Side-chain substitutions in a minibinder against a DUF6314 domain-containing protein

The target was a DUF6314 domain-containing protein from a Solirubrobacterales bacterium.

Target sequence: MTVDPVTYFPGKWTFERKIRDRLAMVDGKAHGTATFTIEGGGLRWLESARLEIGEADTRASRELWIRPDPSVSSGWRVHFDDGRPFHPLELGDGEPEVTHPCRDDLYEGSIAIDGENLFRTSWTVRGPRKDQSIETTYRRISESGSPGLYLTDSRKEI

Starting binder sequence: MIRFRAEGDNVIIFVNGRTIIVPRDSSSVEFESEGVKVEISPAALFFLVDVRDRLRGRMDDDEVWRSFLRMFFGKDVPE

Predicted complex (target, then binder):
Amino acid sequence: MTVDPVTYFPGKWTFERKIRDRLAMVDGKAHGTATFTIEGGGLRWLESARLEIGEADTRASRELWIRPDPSVSSGWRVHFDDGRPFHPLELGDGEPEVTHPCRDDLYEGSIAIDGENLFRTSWTVRGPRKDQSIETTYRRISESGSPGLYLTDSRKEI
Amino acid sequence: MIRFRAEGDNVIIFVNGRTIIVPRDSSSVEFESEGVKVEISPAALFFLVDVRDRLRGRMDDDEVWRSFLRMFFGKDVPE
């Protein structure tokens, strides 16, 4: 069953991400927050992440938009914050994607919806200069400050 | 396009037509690259220099950087 993005995603989510980069021989973990807001007929998608590899620490954030696009089979396309189109939104198990007939890069991805408050993504990319696996679990944040969050205010902690 | 190198106790970053000098003992530096706002520590920058040096001849600075950004966001990083 295909979910409707403007019904399913709105709200705040925490995520945990596991990364393996086989060319750089690096295993990493990231965690952060994602906020989806209904705006302008689509979704504003703000992610803020902290990546930890050994003692190295990096924080990054970005803004994407999910906009209606009737030329895409799902009906939705991801855009950069400057308005440039990026890629179709894939809401089921992804099929291999070949960028060019002469290219060896292979992108595979999936999104698994698990009830109203949890979804997972899995991405791999392989090619002459790429070899990464990235798995993420997203969990919806309760706005009321769930009783299980005794030491943090989830409305302020991300 | 980004370039970075270690020079003594500094990492020098060339990004968006700017040069940023980051001492090893300084706080994190902020800049934007590929639509991503980044706050990166000196330790992480020296780590990237080490990765780039190990992959010399196989990946340039920009490719190493894009691989690093993919670790944050997966597929949703421009090529």
């Amino acid at each position: 069953m295909t979910v409707d993005p403007v019904t399913y995603f709105p709200g705040k989510w925490t995520f945990e991400r596991k990364i393996r980069d086989r060319l750089a021989m690096v295993d990493g973990k990231a965690h952060g927050t994602a906020t989806f807001t209904i705006e302008g007929g689509g979704l504003r998608w703000l992610e803020s992440a902290r990546l930890e590899i050994g003692e190295a620490d990096t924080r990054a954030s970005r803004e994407l938009w999910i906009r209606p696009d009737p030329s895409v089979s799902s009906g939705w396309r991801v855009h950069f914050d400057d308005g440039r189109p990026f890629h179709p939104l894939e809401l089921g198990d992804g099929e291999p994607e070949v960028t060019h007939p002469c290219r060896d890069d292979l992108y595979e991805g999936s999104i698994a919806i698990d009830g109203e408050n949890l979804f997972r993504t899995s991405w791999t990319v392989r090619g002459p200069r790429k070899d990464q696996s990235i798995e993420t679990t997203y969990r919806r944040i309760s706005e009321s400050g769930s009783p299980g969050l005794y030491l943090t205010d989830s409305r302020k902690e991300i | 396009m980004i370039r970075f190198r270690a020079e003594g106790d500094n990492v020098i970053i060339f990004v968006n037509g700017r040069t940023i000098i980051v001492p090893r003992d300084s706080s994190s530096v902020e800049f934007e690259s590929e639509g991503v706002k980044v706050e990166i520590s000196p330790a992480a920058l020296f780590f990237l220099v080490d990765v780039r040096d190990r992959l010399r001849g196989r990946m340039d600075d920009d490719e190493v950087w894009r691989s690093f950004l993919r670790m944050f966001f997966g597929k949703d990083v421009p090529e």

All structures and effects described here came from comparing computed predictions of the complex, and none was measured.

The first step made the substitution E63D in the binder's second helix. The variant seemed, by prediction, to bind about as strongly as the incumbent, which was the starting design. Asp63 lay against the target's Arg129 and formed a salt bridge with it, just as Glu63 had, so the shorter acid evidently still reached its partner. Glu63 was retained.

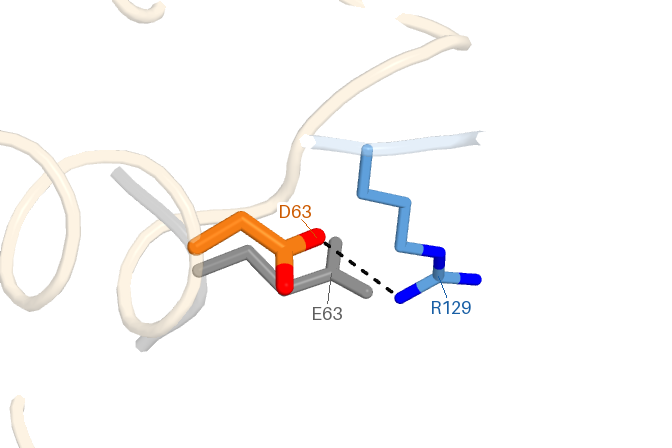
The binder's E63D substitution beside target Arg129, with the old side chain in gray, the new one in orange and target residues in blue, as in all the close-ups. Each close-up shows one of several predicted models, with close polar atoms joined by dashes; some don't hold up in repeat predictions, and the text doesn't count them.

The second step introduced A44M in the binder's first helix, and predicted engagement of the target was comparable to that of the incumbent. Ala44 had only grazed the target's Ala56, Asp57 and Thr58, whereas methionine rested against Ile53, Ala56 and Asp57. The longer, flexible side chain apparently found room but brought no net benefit, and it was not adopted.

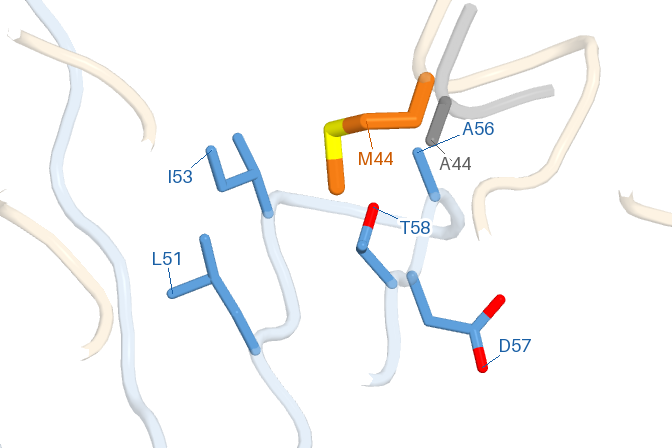
A44M with target Leu51, Ile53, Ala56, Asp57 and Thr58.

The third step was E79Q, at the binder's C-terminus. Its expected effect was to make binding neither stronger nor weaker. Glu79 had brushed the target's Arg103 and Tyr107, and Gln79 merely brushed Arg84 instead. The charge on this peripheral residue seemed to matter little, and the incumbent stood.

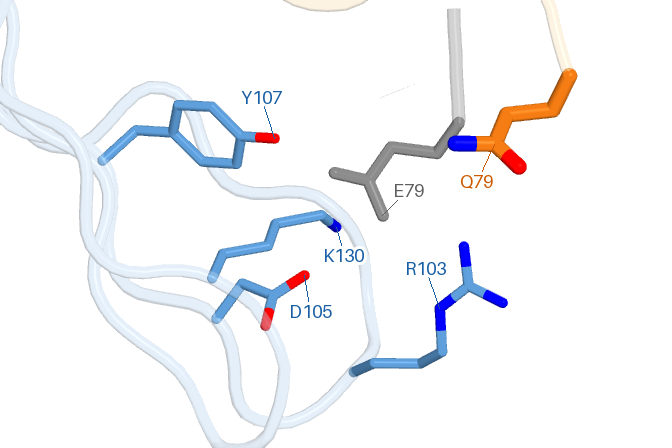
E79Q with target Arg103, Asp105, Tyr107 and Lys130.

In the fourth step, S67Y in the second helix, the modelled interaction was weakened. Ser67 had made a backbone-mediated hydrogen bond with the target's Gln132. Tyrosine gave this up, hydrogen-bonded to Asp21 and lay against Asp21, Lys130 and Gln132. Meanwhile the binder's Glu63 and Arg70 lost their packing against the target's Arg129 and Lys130, respectively. The ring may have crowded a polar site and displaced its neighbours. Serine was kept.

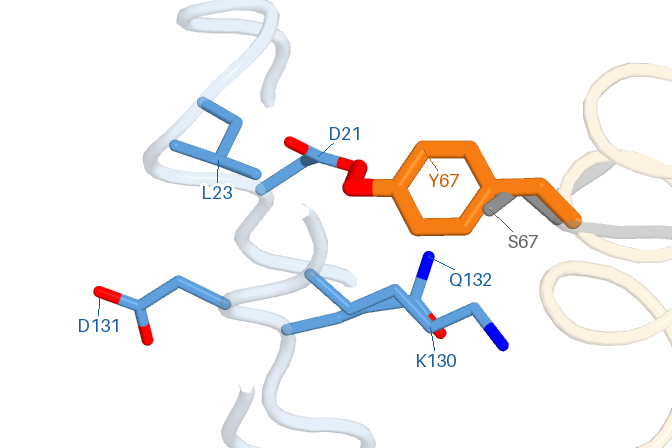
S67Y with target Asp21, Leu23, Lys130, Asp131 and Gln132.

The fifth step, R58A in the loop between the binder's helices, was classed as reducing the predicted affinity. Arg58 had made only glancing contact with the target's Leu23 and Arg129, and alanine kept just the latter. So small a change in contacts did not explain the loss. Arginine remained in place.

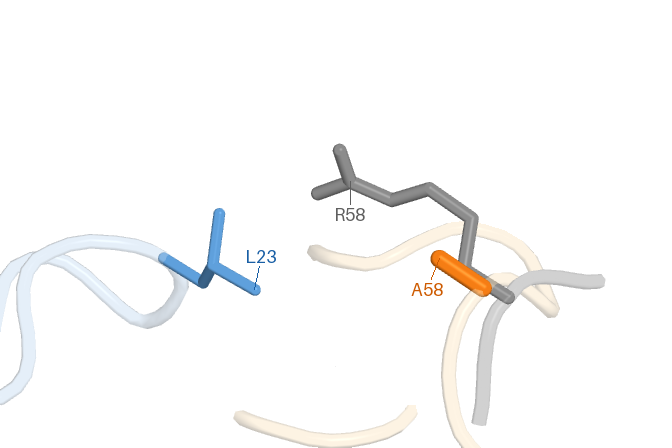
R58A with target Leu23.

The sixth step tested A44I, and the computed verdict was an impaired binder. Isoleucine pressed against the target's Ile53 and Ala56, which was more contact than alanine had made. On the target's Ala24, packing by the binder's Val51 replaced that by Leu55, but the tolerated methionine had caused the same exchange. The difference may instead have lain in isoleucine's β-branch, which is bulky near the backbone and less suited to a helix. The substitution was discarded.

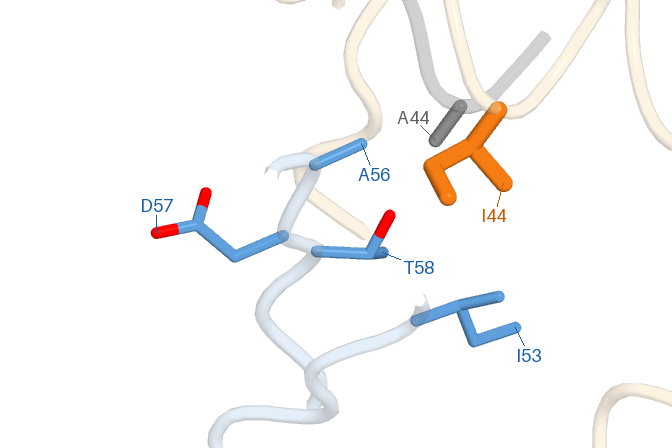
A44I with target Ile53, Ala56, Asp57 and Thr58.

The seventh step combined M59L, in the loop between the helices, with P78K, in the binder's tail. This variant appeared in the predictions to bind more strongly than the incumbent. Met59 had scarcely reached the target's Leu23 and Arg129, whereas leucine settled against both, plausibly matching the former's hydrophobic side chain and the latter's aliphatic stem. Lys78 preserved proline's contact with the target's Phe80 and added a salt bridge to Asp82, although it also lay against the like-charged Arg84. Neither substitution could be credited alone, and both were carried into the new incumbent.

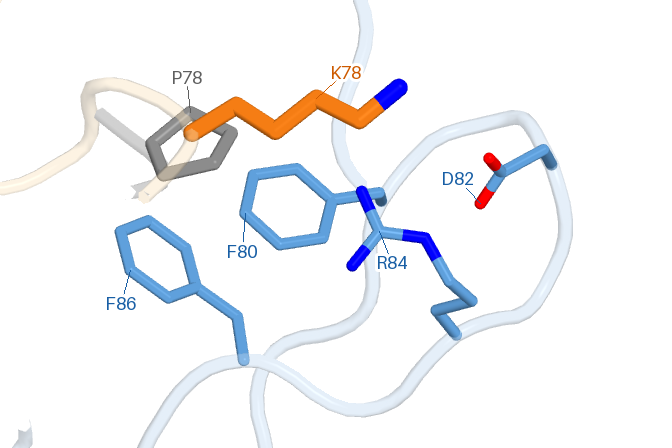
P78K with target Phe80, Asp82, Arg84 and Phe86.

The eighth step paired R58K with E63G, and computed target engagement remained comparable to the incumbent's. Lys58 skimmed the target's Leu23 and Arg129 as arginine had. Gly63 made no lasting contact, so the salt bridge with Arg129 disappeared. Unless the two changes offset each other, that bridge was dispensable. Given the earlier result with alanine, position 58 may have needed a long or basic side chain. Neither change was kept.

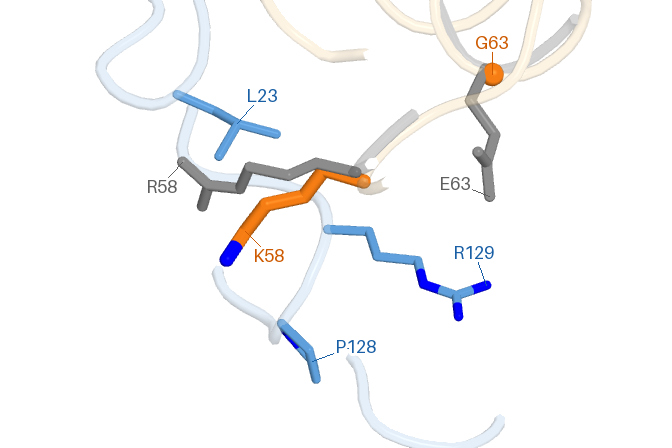
R58K and E63G with target Leu23, Pro128 and Arg129.

The ninth step was K78G, whose predicted effect was to leave binding strength about the same. Glycine surrendered the salt bridge with the target's Asp82 and the packing against Phe80 and Arg84, only grazing Phe80 and Phe86, but it also removed the repulsion from Arg84. The lysine side chain thus seemed to contribute little overall, suggesting that the seventh step had owed more to Leu59 or to the removal of proline. Lys78 nevertheless stayed.

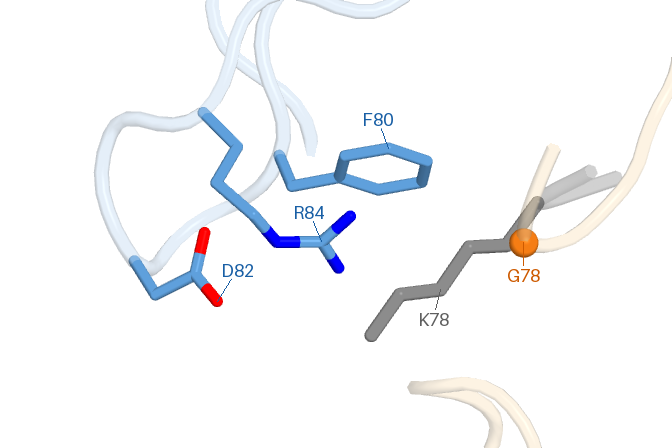
K78G with target Phe80, Asp82 and Arg84.

With M71F, the tenth step, the predicted interaction was weakened. Met71, in the binder's second helix, had nestled against the target's Ile19, Asp21 and Leu51. Phenylalanine kept these partners and also reached Val26, Ile53 and Gln132, so lost contacts could not account for the result. A rigid ring perhaps fitted this largely hydrophobic patch less comfortably than the pliable methionine, which was retained.

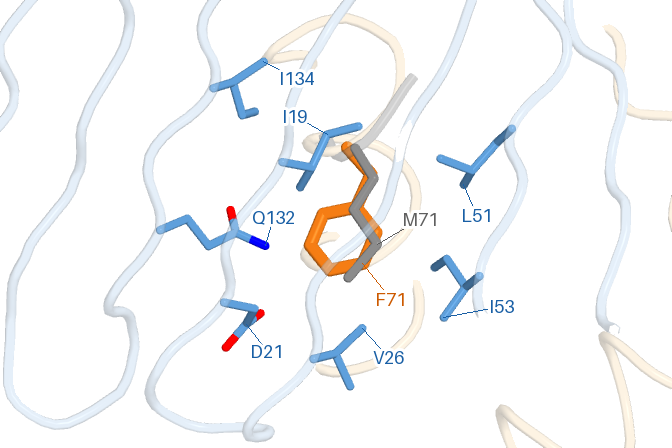
M71F with target Ile19, Asp21, Val26, Leu51, Ile53, Gln132 and Ile134.

The eleventh step, A44G, was classed as greatly reducing the predicted affinity. In this incumbent Ala44 rested on the target's Ala56, which glycine hardly reached. The binder's nearby Ser41 also lost its hydrogen bonds to the backbone of the target's Asp57, and a new salt bridge from binder Glu39 to target Arg59 did not compensate. Glycine probably loosened the start of the helix and with it the end of the adjoining strand. Alanine was kept.

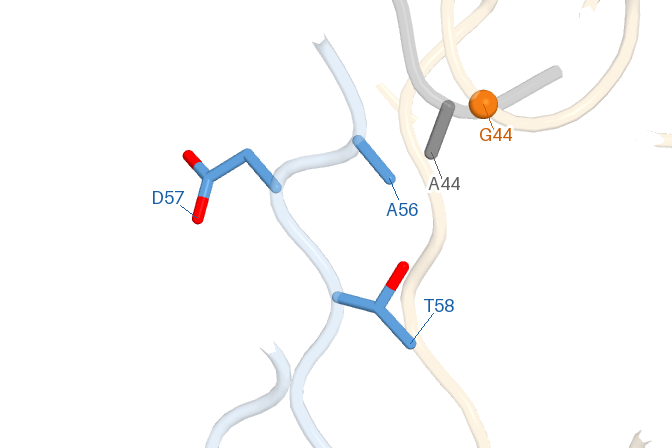
A44G with target Ala56, Asp57 and Thr58.

The twelfth step made F72I in the second helix, and the computed verdict was an improved binder. Isoleucine maintained the backbone hydrogen bond to the target's Arg17 and the packing against Leu51, Thr58 and Ala60, while relinquishing phenylalanine's contacts with Ala49 and Arg59. The binder's Ser67 gained hydrogen bonds to the target's Asp21 and Gln132, and its Val51 came to rest on Ala24, although its Glu79 lost a salt bridge to Lys130. A more compact hydrophobic residue may have let the helix seat better on the target's strands. This variant became the incumbent.

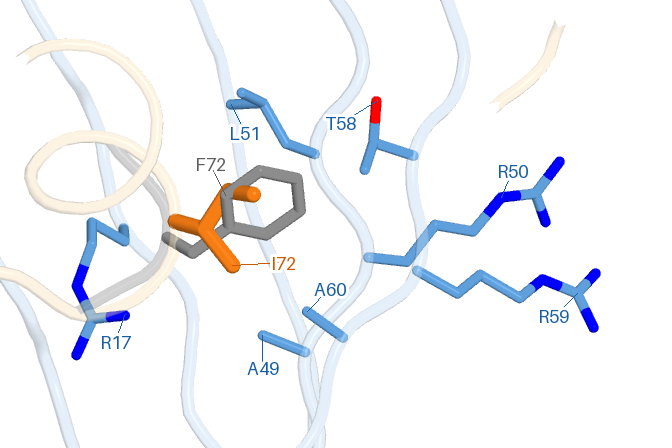
F72I with target Arg17, Ala49, Arg50, Leu51, Thr58, Arg59 and Ala60.

The thirteenth step joined I40V, in the binder's interface strand, with A44L. The variant was predicted to bind far less strongly than the incumbent. Valine largely lost the hold that Ile40 had on the target's Thr58, while Leu44 touched Thr58 as well as alanine's partner, Ala56. The backbone pairing of binder Ser41 with target Asp57 broke, and binder Met71 shifted from target Leu51 to Ile53. The pair may have distorted the junction of strand and helix, but their shares could not be separated. Both were dropped.

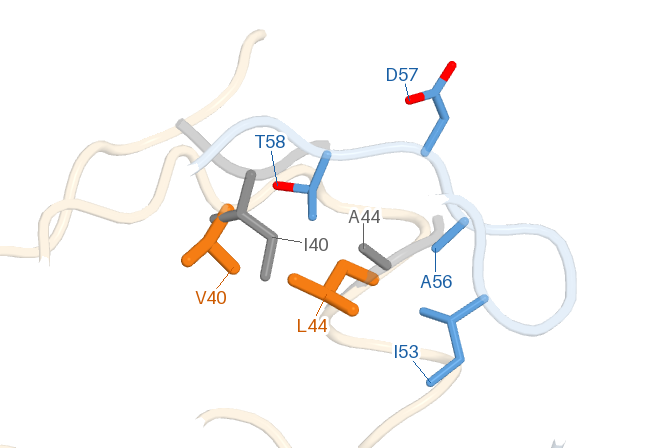
I40V and A44L with target Ile53, Ala56, Asp57 and Thr58.

The fourteenth step combined R70Y and I72H, and predicted engagement fell far below the incumbent's. Arg70 had hydrogen-bonded to the target's Gln132 and lain against Lys130 despite their like charges, whereas tyrosine only skirted Tyr107, Gln132 and Ile134. His72 kept isoleucine's contacts and added the target's Ala49, but placed a polar ring on a mostly nonpolar surface. The binder's Leu59 also came away from the target's Leu23. Either substitution could have been responsible, and neither was adopted.

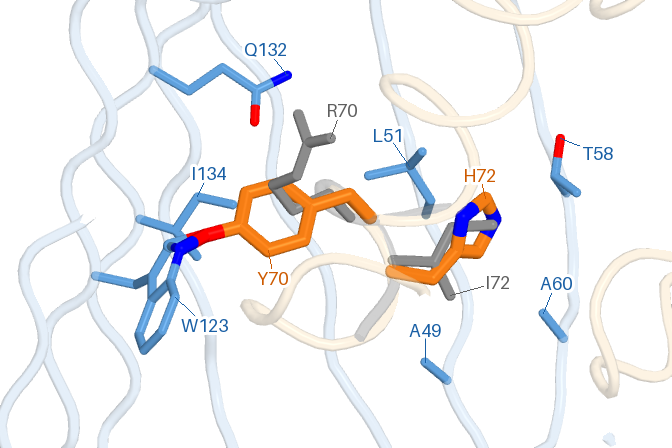
R70Y and I72H with target Ala49, Leu51, Thr58, Ala60, Trp123, Gln132 and Ile134.

The fifteenth step was K75Q, just beyond the second helix, and its predicted effect was stronger binding. Lys75 had lain against the target's Trp123. Glutamine held that contact, added packing against Phe86 and formed a hydrogen bond with His87. A neutral amide probably suited this partly enclosed aromatic site better than a charged amine, which is costly to remove from water. The substitution was carried forward.

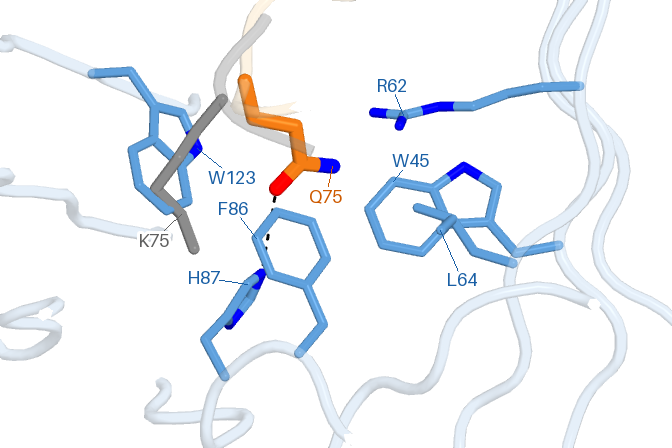
K75Q with target Trp45, Arg62, Leu64, Phe86, His87 and Trp123.

In the sixteenth step, V36A, the modelled interaction was preserved. Val36, in the binder's interface strand, had by then only light contact with the target's Ala60, Ser61 and Arg62, and alanine still brushed Ser61 and Arg62. The side chain apparently added little to the predicted binding, and the incumbent was left unchanged.

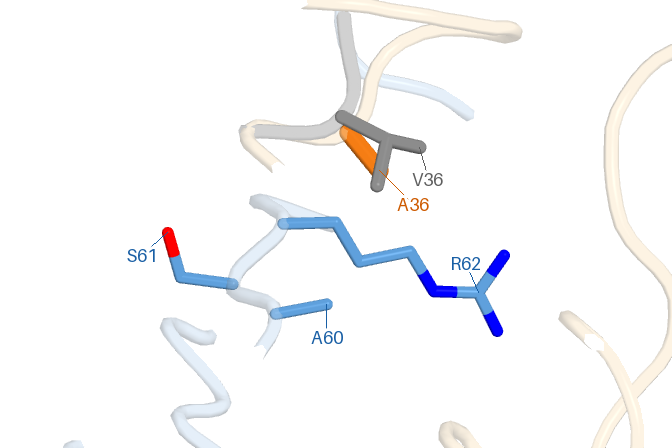
V36A with target Ala60, Ser61 and Arg62.

The best design overall carried M59L, F72I, K75Q and P78K. It was predicted to bind far better than the starting design, and its interface was modelled with confidence.

Final binder sequence: MIRFRAEGDNVIIFVNGRTIIVPRDSSSVEFESEGVKVEISPAALFFLVDVRDRLRGRLDDDEVWRSFLRMIFGQDVKE

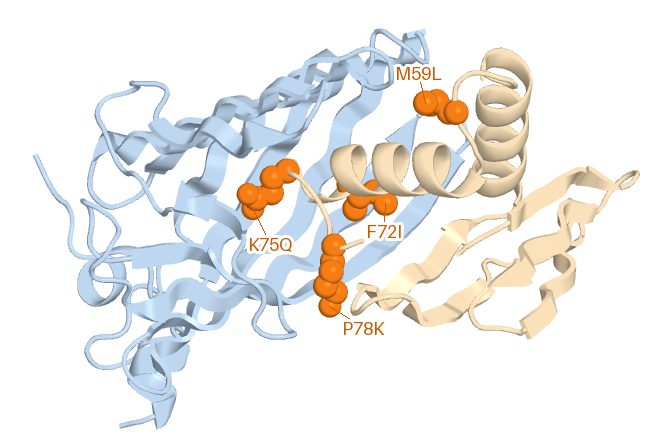
The final complex, with the target in pale blue, the binder in pale orange and the side chains that differ from the start as orange spheres.

Taken together, the predictions favored a binder that paired a strand, through the backbones of Lys37, Glu39 and Ser41, with the target's Ser61, Arg59 and Asp57. Beside this pairing, they favored keeping the binder's Ile40 on target Thr58 and alanine at position 44 on target Ala56, with methionine a tolerated alternative there. The hydrophobic contacts were carried by the binder's Phe47, Phe68 and Phe73, which were never varied, along with a flexible Met71 against the target's Ile19 and Leu51 and a compact Ile72 against Leu51, Thr58 and Ala60. The binder's Leu59 covered the target's Leu23, although its benefit was never isolated.

Among polar positions, the predictions favored a small serine at binder position 67 facing the target's Asp21 and Gln132, and a neutral glutamine at 75 among the target's Phe86, His87 and Trp123. They also supported keeping the binder's Arg70 and a long basic residue at 58, while positions 36, 63, 78 and 79 appeared permissive. They disfavored glycine or isoleucine at 44, alanine at 58, tyrosine at 67 and phenylalanine at 71, as well as the pairs I40V with A44L and R70Y with I72H. On this target, side chains that fitted the available space appeared to count for more than added bulk or peripheral salt bridges.